# Designing a minibinder for a Malonomonas rubra SseB domain protein

The target is the SseB protein N-terminal domain-containing protein from Malonomonas rubra.

Target sequence: MATKLDEALALGAKDPKAQPLYYDLFLNSLFFIPVIEEKTAENDETKNDVNEDDGSLPLLVQANGNEYLMLFDTIKRLQDWADDSVKYAALPGHAVTEMSLPNLYWALNYGTEHQKMFEPKEIAWLKEIVRQTKDASEEQEKQEEPNQQDTE

Starting binder: NEIEIFVRYRDGTRVELLKARGADDIEASRTEPLSPNVRSVDVEKPKDPDDDLVTITITFKSGSTETFRIRIYANLQF

Structure prediction before any mutation:
């Protein structure tokens, strides 16, 4: 069953002018990332804390000399690759982009007819977009404080 | 043509869980120590040759375990 993200990907393949719409949708969509939860003595004692993600490590795949982060836009797609025993994190695309280690590939919707592999250069470009958006937001907040005028 | 399933810590440490050359050729990691917190990894292949769902059990140094399943497709294409 095709998602809105699948439709945007297909449209961008036919019309390069639609590709910015795909990436914008990607950055604002939720993704499910398979993880393992690392068990330490510290985690066992403090599990009632709201910081439940501190011990979570993404499952990664190395293939053909490349390291892939696995991303799925629906829980069903994740569970078709793994069964319902696998744990996952749910993150918006901009958070995945910020958190991704350098030089990773991404395998989006692996095992489906809508899969897309992201290359490190593509991801680096996305990281720059996310960074620029954050910088613009922080600059606007600073300009809304009228007593802070810096002239250098 | 093989794949590896692994995790990476924030400090860059890489811990391999398994290698696979297809659903029939899967080997749990033998590297020790795997990490400060992981004691061992066990991999259990399905008994049915038409099943590609592999069970992975991680035993931590604390004694706790984590078990999950993933598919290792017969044709490992990325």
């Amino acid at each position: 069953m095709a998602t809105k993200l699948d439709e945007a990907l297909a449209l961008g393949a036919k019309d390069p002018k639609a590709q910015p719409l795909y990436y914008d949708l990607f950055l604002n969509s939720l993704f499910f990332i398979p993880v393992i939860e690392e068990k330490t003595a510290e985690n066992d004692e403090t599990k009632n804390d709201v910081n439940e993600d501190d011990g979570s490590l993404p499952l990664l795949v190395q293939a053909n000399g490349n390291e892939y982060l696995m991303l799925f836009d629906t829980i069903k797609r994740l569970q078709d690759w793994a069964d319902d025993s696998v744990k996952y994190a749910a993150l918006p695309g901009h958070a995945v982009t910020e958190m991704s280690l350098p030089n990773l590939y991404w395998a989006l919707n692996y095992g489906t007819e809508h899969q897309k592999m992201f290359e490190p250069k593509e991801i680096a470009w996305l990281k720059e977009i996310v960074r620029q958006t954050k910088d613009a937001s922080e600059e606007q907040e600073k300009q809304e404080e009228p007593n802070q005028q810096d002239t250098e | 043509n093989e794949i590896e399933i692994f995790v990476r810590y924030r400090d860059g440490t890489r811990v391999e869980l398994l290698k696979a050359r297809g659903a029939d050729d899967i080997e749990a990691s033998r590297t020790e120590p795997l990490s400060p917190n992981v004691r061992s990894v066990d991999v259990e292949k399905p008994k049915d040759p038409d099943d590609d769902l592999v069970t992975i059990t991680i035993t931590f140094k604390s004694g706790s375990t984590e078990t999950f399943r993933i598919r290792i497709y017969a044709n490992l294409q990325f």

All structures and effects described here are computed predictions, not measurements.

## Mutant 1

Problem: What would you expect changing the binder's isoleucine 3 to leucine, phenylalanine 60 to tryptophan and glutamate 66 to threonine to do to binding?

Solution: Probably strengthen it, so this mutant becomes the baseline. In the binder's fifth strand, the larger Trp60 adds target Ile36 to its contacts with Glu38 and Lys39. Thr66 only grazes the target, but removes a negative charge near its acidic loop. Leu3 still meets target Val61. No one substitution can be credited.

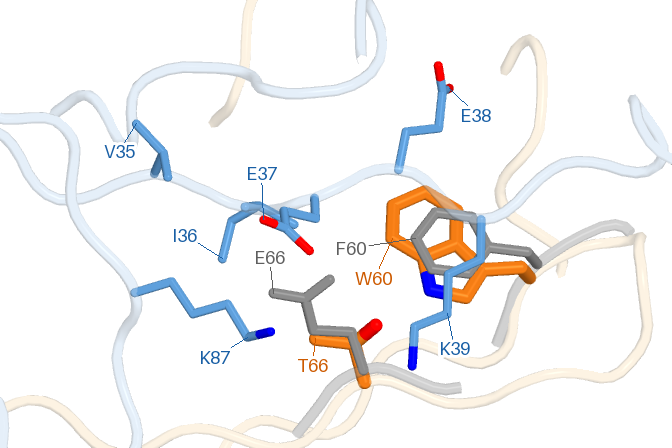
Phenylalanine 60 to tryptophan and glutamate 66 to threonine near target Ile36 to Lys39, with old side chains gray, new ones orange and target residues blue. Each close-up shows one of several predicted models, with close polar atoms joined by dashes; the description keeps to bonds found in a majority of the models.

## Mutant 2

Problem: Is a mutant with threonine 65 to aspartate, isoleucine 70 to tryptophan and phenylalanine 78 to serine predicted to bind worse?

Solution: Yes, worse. The binder's terminal Phe78 fills a largely hydrophobic pocket of target Val61, Ala63, Tyr68, Met70, Ala107, Tyr110 and Met117. Serine only hydrogen-bonds to Tyr110, which likely explains the loss. Trp70 also loses target Ala82, while Asp65 keeps a backbone bond to target Lys39.

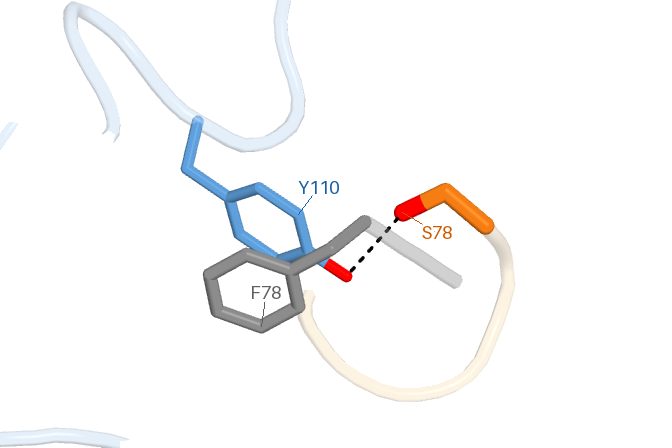
Phenylalanine 78 to serine beside target Tyr110, with the old binder overlaid on the new pose.

## Mutant 3

Problem: What do leucine 3 to aspartate, phenylalanine 6 to tyrosine and tyrosine 73 to methionine do to predicted affinity?

Solution: They lower it sharply. In the binder's first strand, charged Asp3 leaves hydrophobic target Val61. Tyr6 hydrogen-bonds to target Glu67 but loses Val61, Gln62 and the backbone bond to Leu60. Met73 still finds hydrophobic partners, so disrupted strand pairing is the likelier cause.

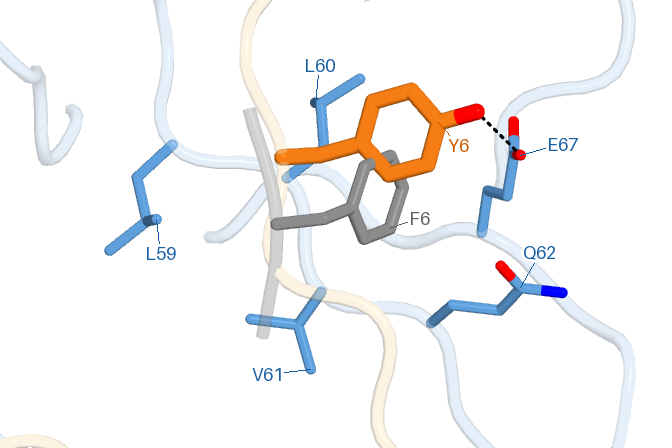
Phenylalanine 6 to tyrosine near target Leu60, Val61, Gln62 and Glu67.

## Mutant 4

Problem: Are leucine 3 to glutamine, glutamate 4 to phenylalanine and leucine 17 to asparagine together neutral for predicted binding?

Solution: No, they are very detrimental. Polar Gln3 loses target Val61, and Phe4 loses the backbone bond to target Gln62, again suggesting a loosened first strand. Asn17, in the second strand, gives up only a faint contact with target Leu59.

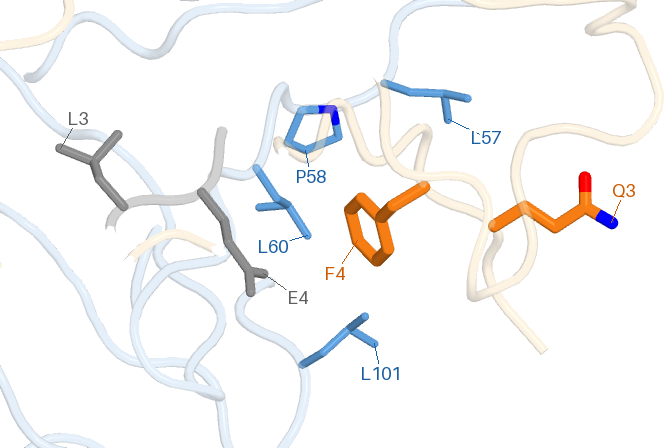
Leucine 3 to glutamine and glutamate 4 to phenylalanine near target Pro58 and Leu60, with the old binder overlaid on the new pose.

## Mutant 5

Problem: How would you expect arginine 14 to isoleucine, arginine 69 to proline and phenylalanine 78 to valine to affect binding?

Solution: They probably weaken it greatly. No reliable bound structure emerges, so explanations rest on the baseline. There, Arg14 bonds to target Gln62 and Glu67, which isoleucine's side chain cannot do. Proline lacks the amide hydrogen for backbone pairing near target Asp83, and valine may underfill the pocket.

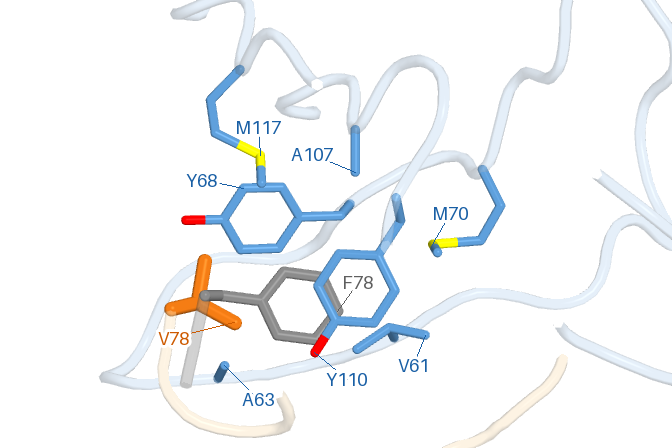
Phenylalanine 78 to valine among target Val61, Tyr68, Met70, Tyr110 and Met117.

## Mutant 6

Problem: Should a mutant with phenylalanine 6 to alanine, tyrosine 9 to phenylalanine and arginine 71 to isoleucine be expected to bind worse?

Solution: Yes, far worse. Ala6 keeps its backbone bond to target Leu60 but loses the ring's packing across Leu60, Val61, Gln62 and Glu67, plausibly the main cost. Phe9 and Ile71 also lose hydrogen bonds, to target Glu38 and Asp80 respectively.

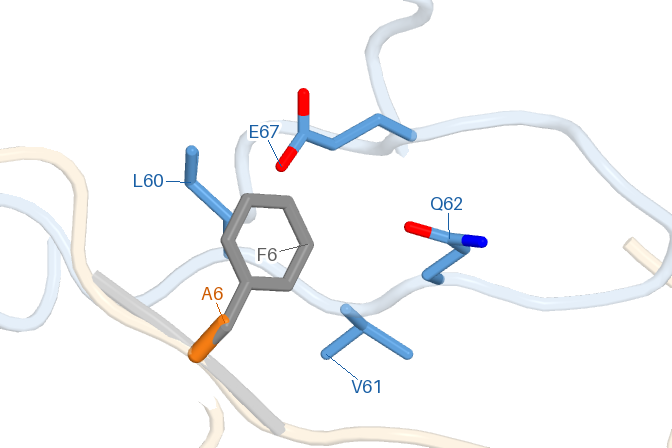
Phenylalanine 6 to alanine beside target Leu60, Val61, Gln62 and Glu67.

## Mutant 7

Problem: What happens to predicted affinity with isoleucine 70 to lysine, tyrosine 73 to isoleucine and phenylalanine 78 to serine?

Solution: It falls steeply, and the binder's placement becomes uncertain. In the baseline, Ile70 and Tyr73 both rest against target Trp81. Adding a charge and removing a ring there may compound the emptied pocket.

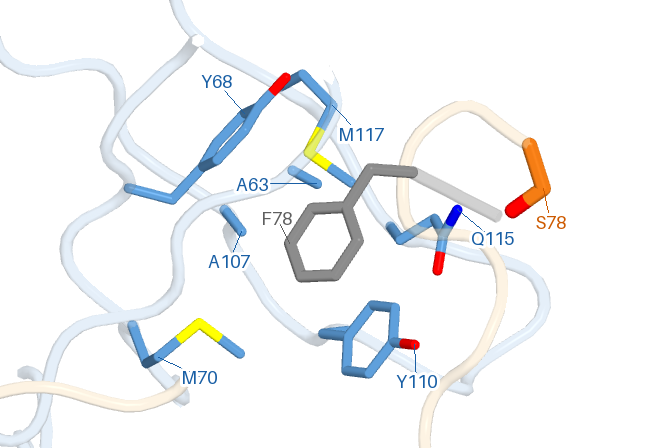
Phenylalanine 78 to serine near target Tyr68, Met70 and Tyr110, with the mutant overlaid on the baseline pose.

## Mutant 8

Problem: Is combining arginine 8 to isoleucine, serine 62 to glycine and threonine 66 to leucine predicted to be neutral?

Solution: Yes, roughly neutral, so the baseline stays. Position 8, in the first strand, trades a salt bridge with target Glu67 for packing against Leu60 and Leu101. Leu66 reaches target Ile36, while Gly62 loses target Lys39 and Thr40. Hydrophobic gains may offset polar losses.

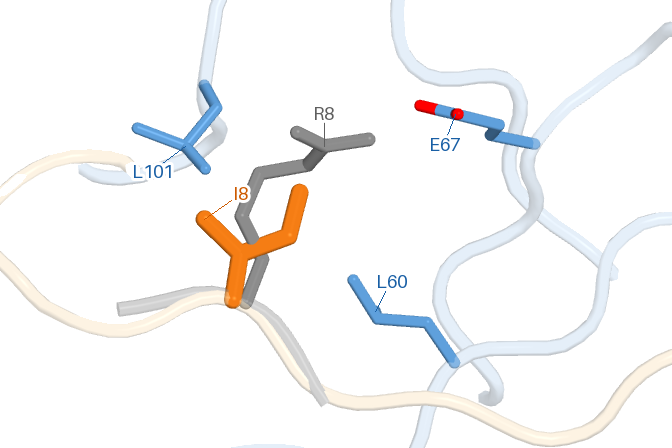
Arginine 8 to isoleucine near target Leu60, Glu67 and Leu101.

## Mutant 9

Problem: What would you expect tyrosine 9 to aspartate, arginine 30 to lysine and tryptophan 60 to phenylalanine to do to binding?

Solution: Probably nothing much. Asp9 only brushes target Glu38 and Leu57, although binder Arg10 gains a salt bridge to Glu38. Phe60 loses target Ile36, and loop position 30 has no stable contact. Neither Tyr9 nor Trp60 appears essential.

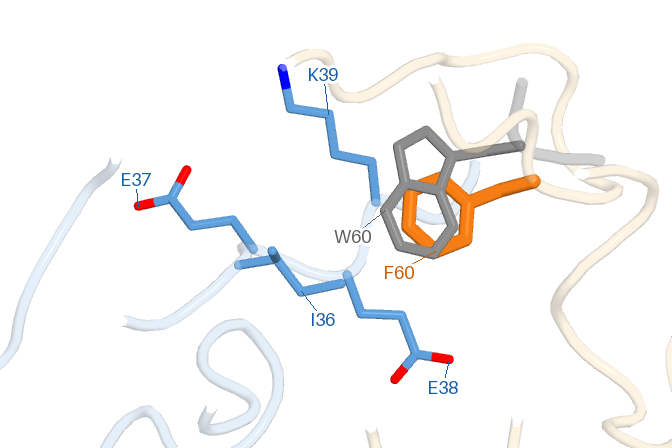
Tryptophan 60 to phenylalanine beside target Ile36 to Lys39.

## Mutant 10

Problem: Will a mutant with arginine 69 to glutamine, isoleucine 70 to tyrosine and phenylalanine 78 to histidine be predicted to bind worse?

Solution: Yes, much worse, with no dependable pose. Histidine is aromatic but perhaps too polar for the pocket. Gln69 cannot form a salt bridge with target Asp83, and Tyr70 may crowd target Trp81.

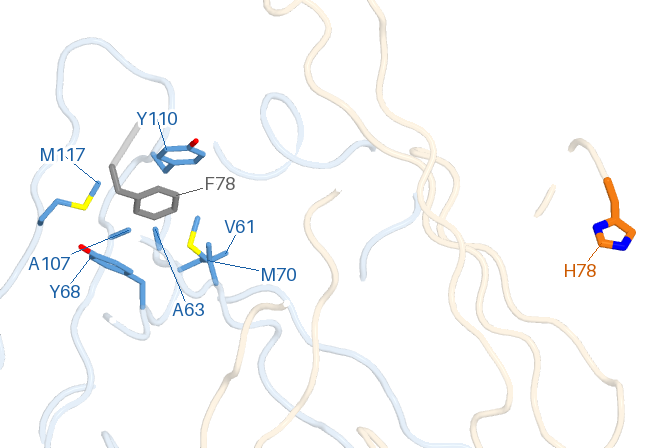
Phenylalanine 78 to histidine among target Val61, Tyr68, Met70 and Tyr110, with the mutant overlaid on the baseline pose.

## Mutant 11

Problem: What do tyrosine 9 to histidine, threonine 65 to alanine and arginine 69 to phenylalanine do to modelled affinity?

Solution: They leave it about unchanged. In the sixth strand, Phe69 still touches target Asp83 but loses the salt bridge, which therefore looks dispensable. His9 keeps a hydrogen bond to target Glu38. Ala65 loses target Lys39, while new bonds from binder Ser62 and Ser64 to target Asp44 may compensate.

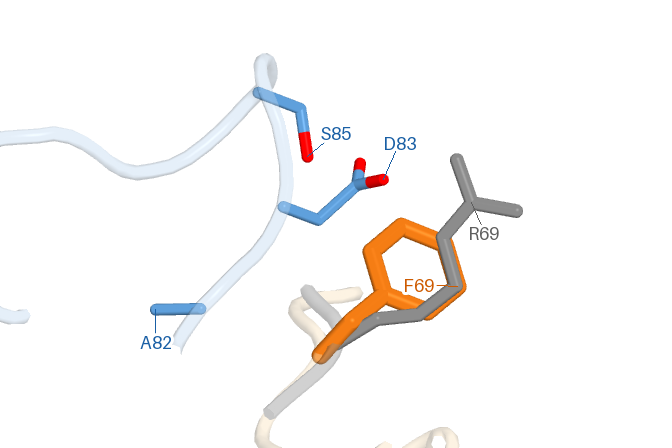
Arginine 69 to phenylalanine near target Ala82, Asp83 and Ser85.

## Mutant 12

Problem: Are glutamate 4 to threonine, asparagine 37 to tyrosine and aspartate 42 to arginine, taken together, predicted to be neutral?

Solution: No, they are beneficial, and this mutant becomes the baseline. Thr4 keeps the backbone bond to target Gln62, Tyr37 loses a hydrogen bond to target Glu38, and Arg42 makes no lasting contact. These contacts do not explain the gain. Threonine's preference for strands may help, as may less negative charge against an acidic target.

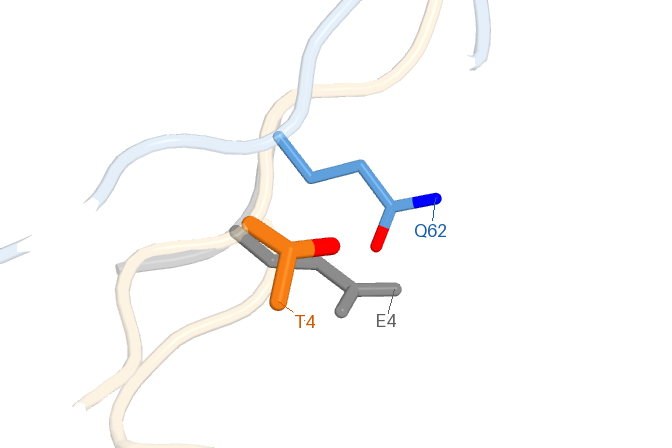
Glutamate 4 to threonine beside target Gln62.

## Mutant 13

Problem: How would you expect arginine 71 to tryptophan, glutamine 77 to threonine and phenylalanine 78 to arginine to affect binding?

Solution: They probably weaken it severely. Arg78 leaves the pocket, presumably because burying its charge is costly. Trp71 stays paired with target Trp81 but loses the bond to Asp80. Thr77 exchanges a backbone bond with target Tyr110 for contact with Ala63.

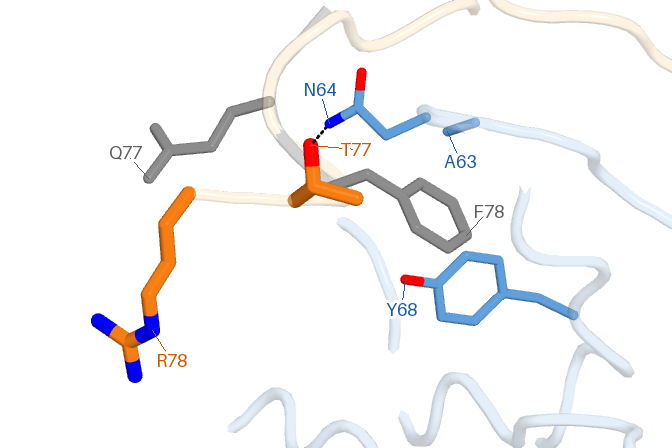
Glutamine 77 to threonine and phenylalanine 78 to arginine near target Ala63, Asn64 and Tyr68, with the old binder overlaid on the new pose.

## Mutant 14

Problem: Is a mutant with glutamate 16 to aspartate, aspartate 50 to asparagine and glutamine 77 to asparagine predicted to bind worse?

Solution: No, about equally. Binder positions 16 and 50 make no consistent target contact. In the tail, the similarly polar Asn77 rests on target Tyr110 and bonds through its backbone to Gln115, apparently an even trade.

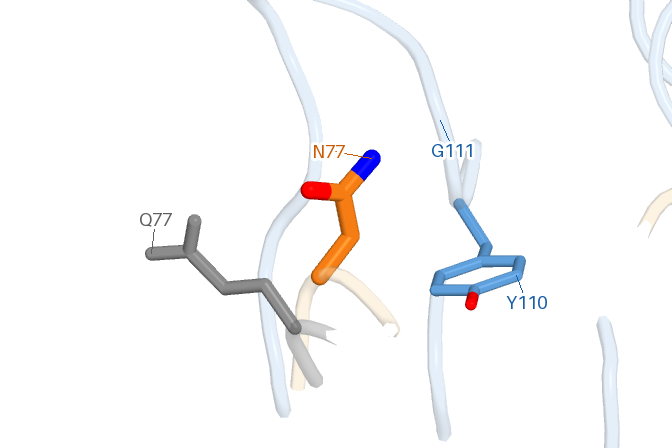
Glutamine 77 to asparagine beside target Tyr110 and Gly111.

## Mutant 15

Problem: What do arginine 10 to methionine, arginine 69 to histidine and arginine 71 to glutamine do to predicted affinity?

Solution: They leave it essentially unchanged. Met10 loses only glancing contacts with target Asp53 and Asp54, and His69 drops the salt bridge to target Asp83. Gln71 loses target Asp80 but retains backbone bonds and packing with Trp81, which may matter more than charge.

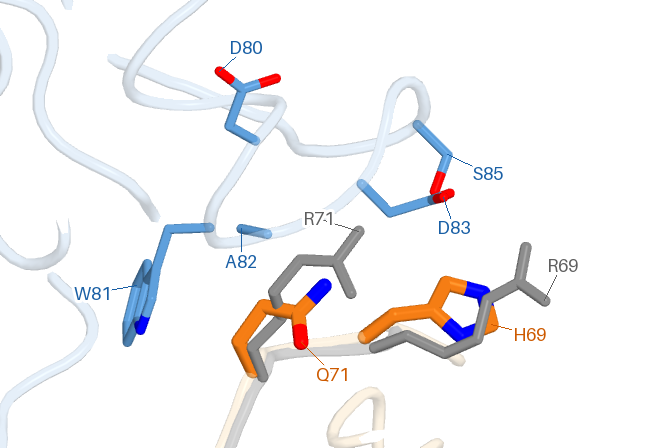
Arginine 69 to histidine and arginine 71 to glutamine along target Asp80 to Asp83 and Ser85.

## Mutant 16

Problem: Is combining glutamate 2 to alanine, isoleucine 70 to methionine and phenylalanine 78 to glycine neutral for predicted binding?

Solution: No, it is strongly detrimental. Ala2 still skims the target, and Met70 preserves packing with target Trp81 and Ala82. Gly78 has no side chain to fill the pocket, making it the likeliest cause.

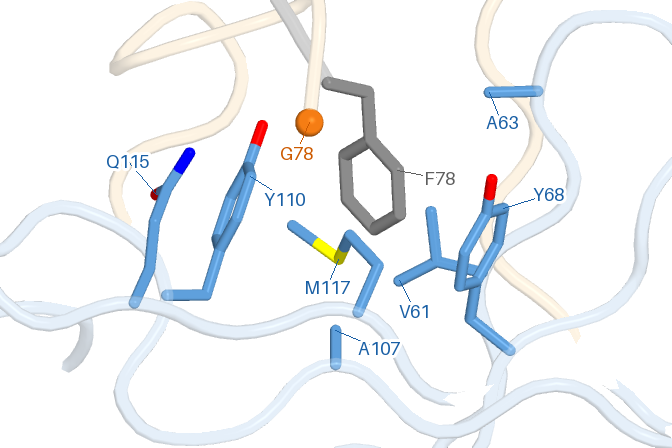
Phenylalanine 78 to glycine near target Val61, Tyr68, Tyr110 and Met117.

## What the target wants from a binder

The best design is mutant 12, which also carries the substitutions of mutant 1 and is predicted to bind better than the starting binder.

Final sequence: NELTIFVRYRDGTRVELLKARGADDIEASRTEPLSPYVRSVRVEKPKDPDDDLVTITITWKSGSTTTFRIRIYANLQF

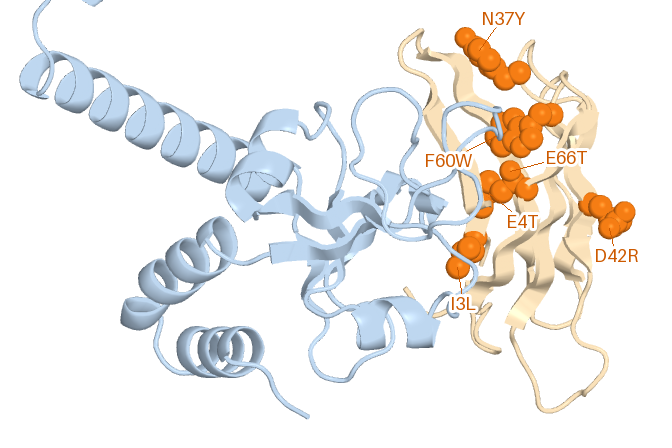
The final complex, with the target pale blue, the binder pale orange and side chains that differ from the start as orange spheres.

The predictions favor a large hydrophobic ring at binder position 78, in the pocket around target Tyr68, Met70 and Tyr110. Every mutant lacking Phe78 fares worse, although each carries other substitutions too.

They also favor a first strand paired with target Leu60 to Gln62, with an aliphatic residue at position 3, threonine or glutamate at 4 and phenylalanine at 6. Around target Trp81, the best design keeps hydrophobic Ile70, aromatic Tyr73 and backbone bonds from position 71, where arginine or glutamine serves. Binder positions 8, 9, 60, 66 and 69 accept more variety, and less negative charge may help.

The changes to avoid, by these predictions, are small, polar or charged residues at 78, polar residues at 3, loss of Phe6, and anything that breaks the backbone pairing.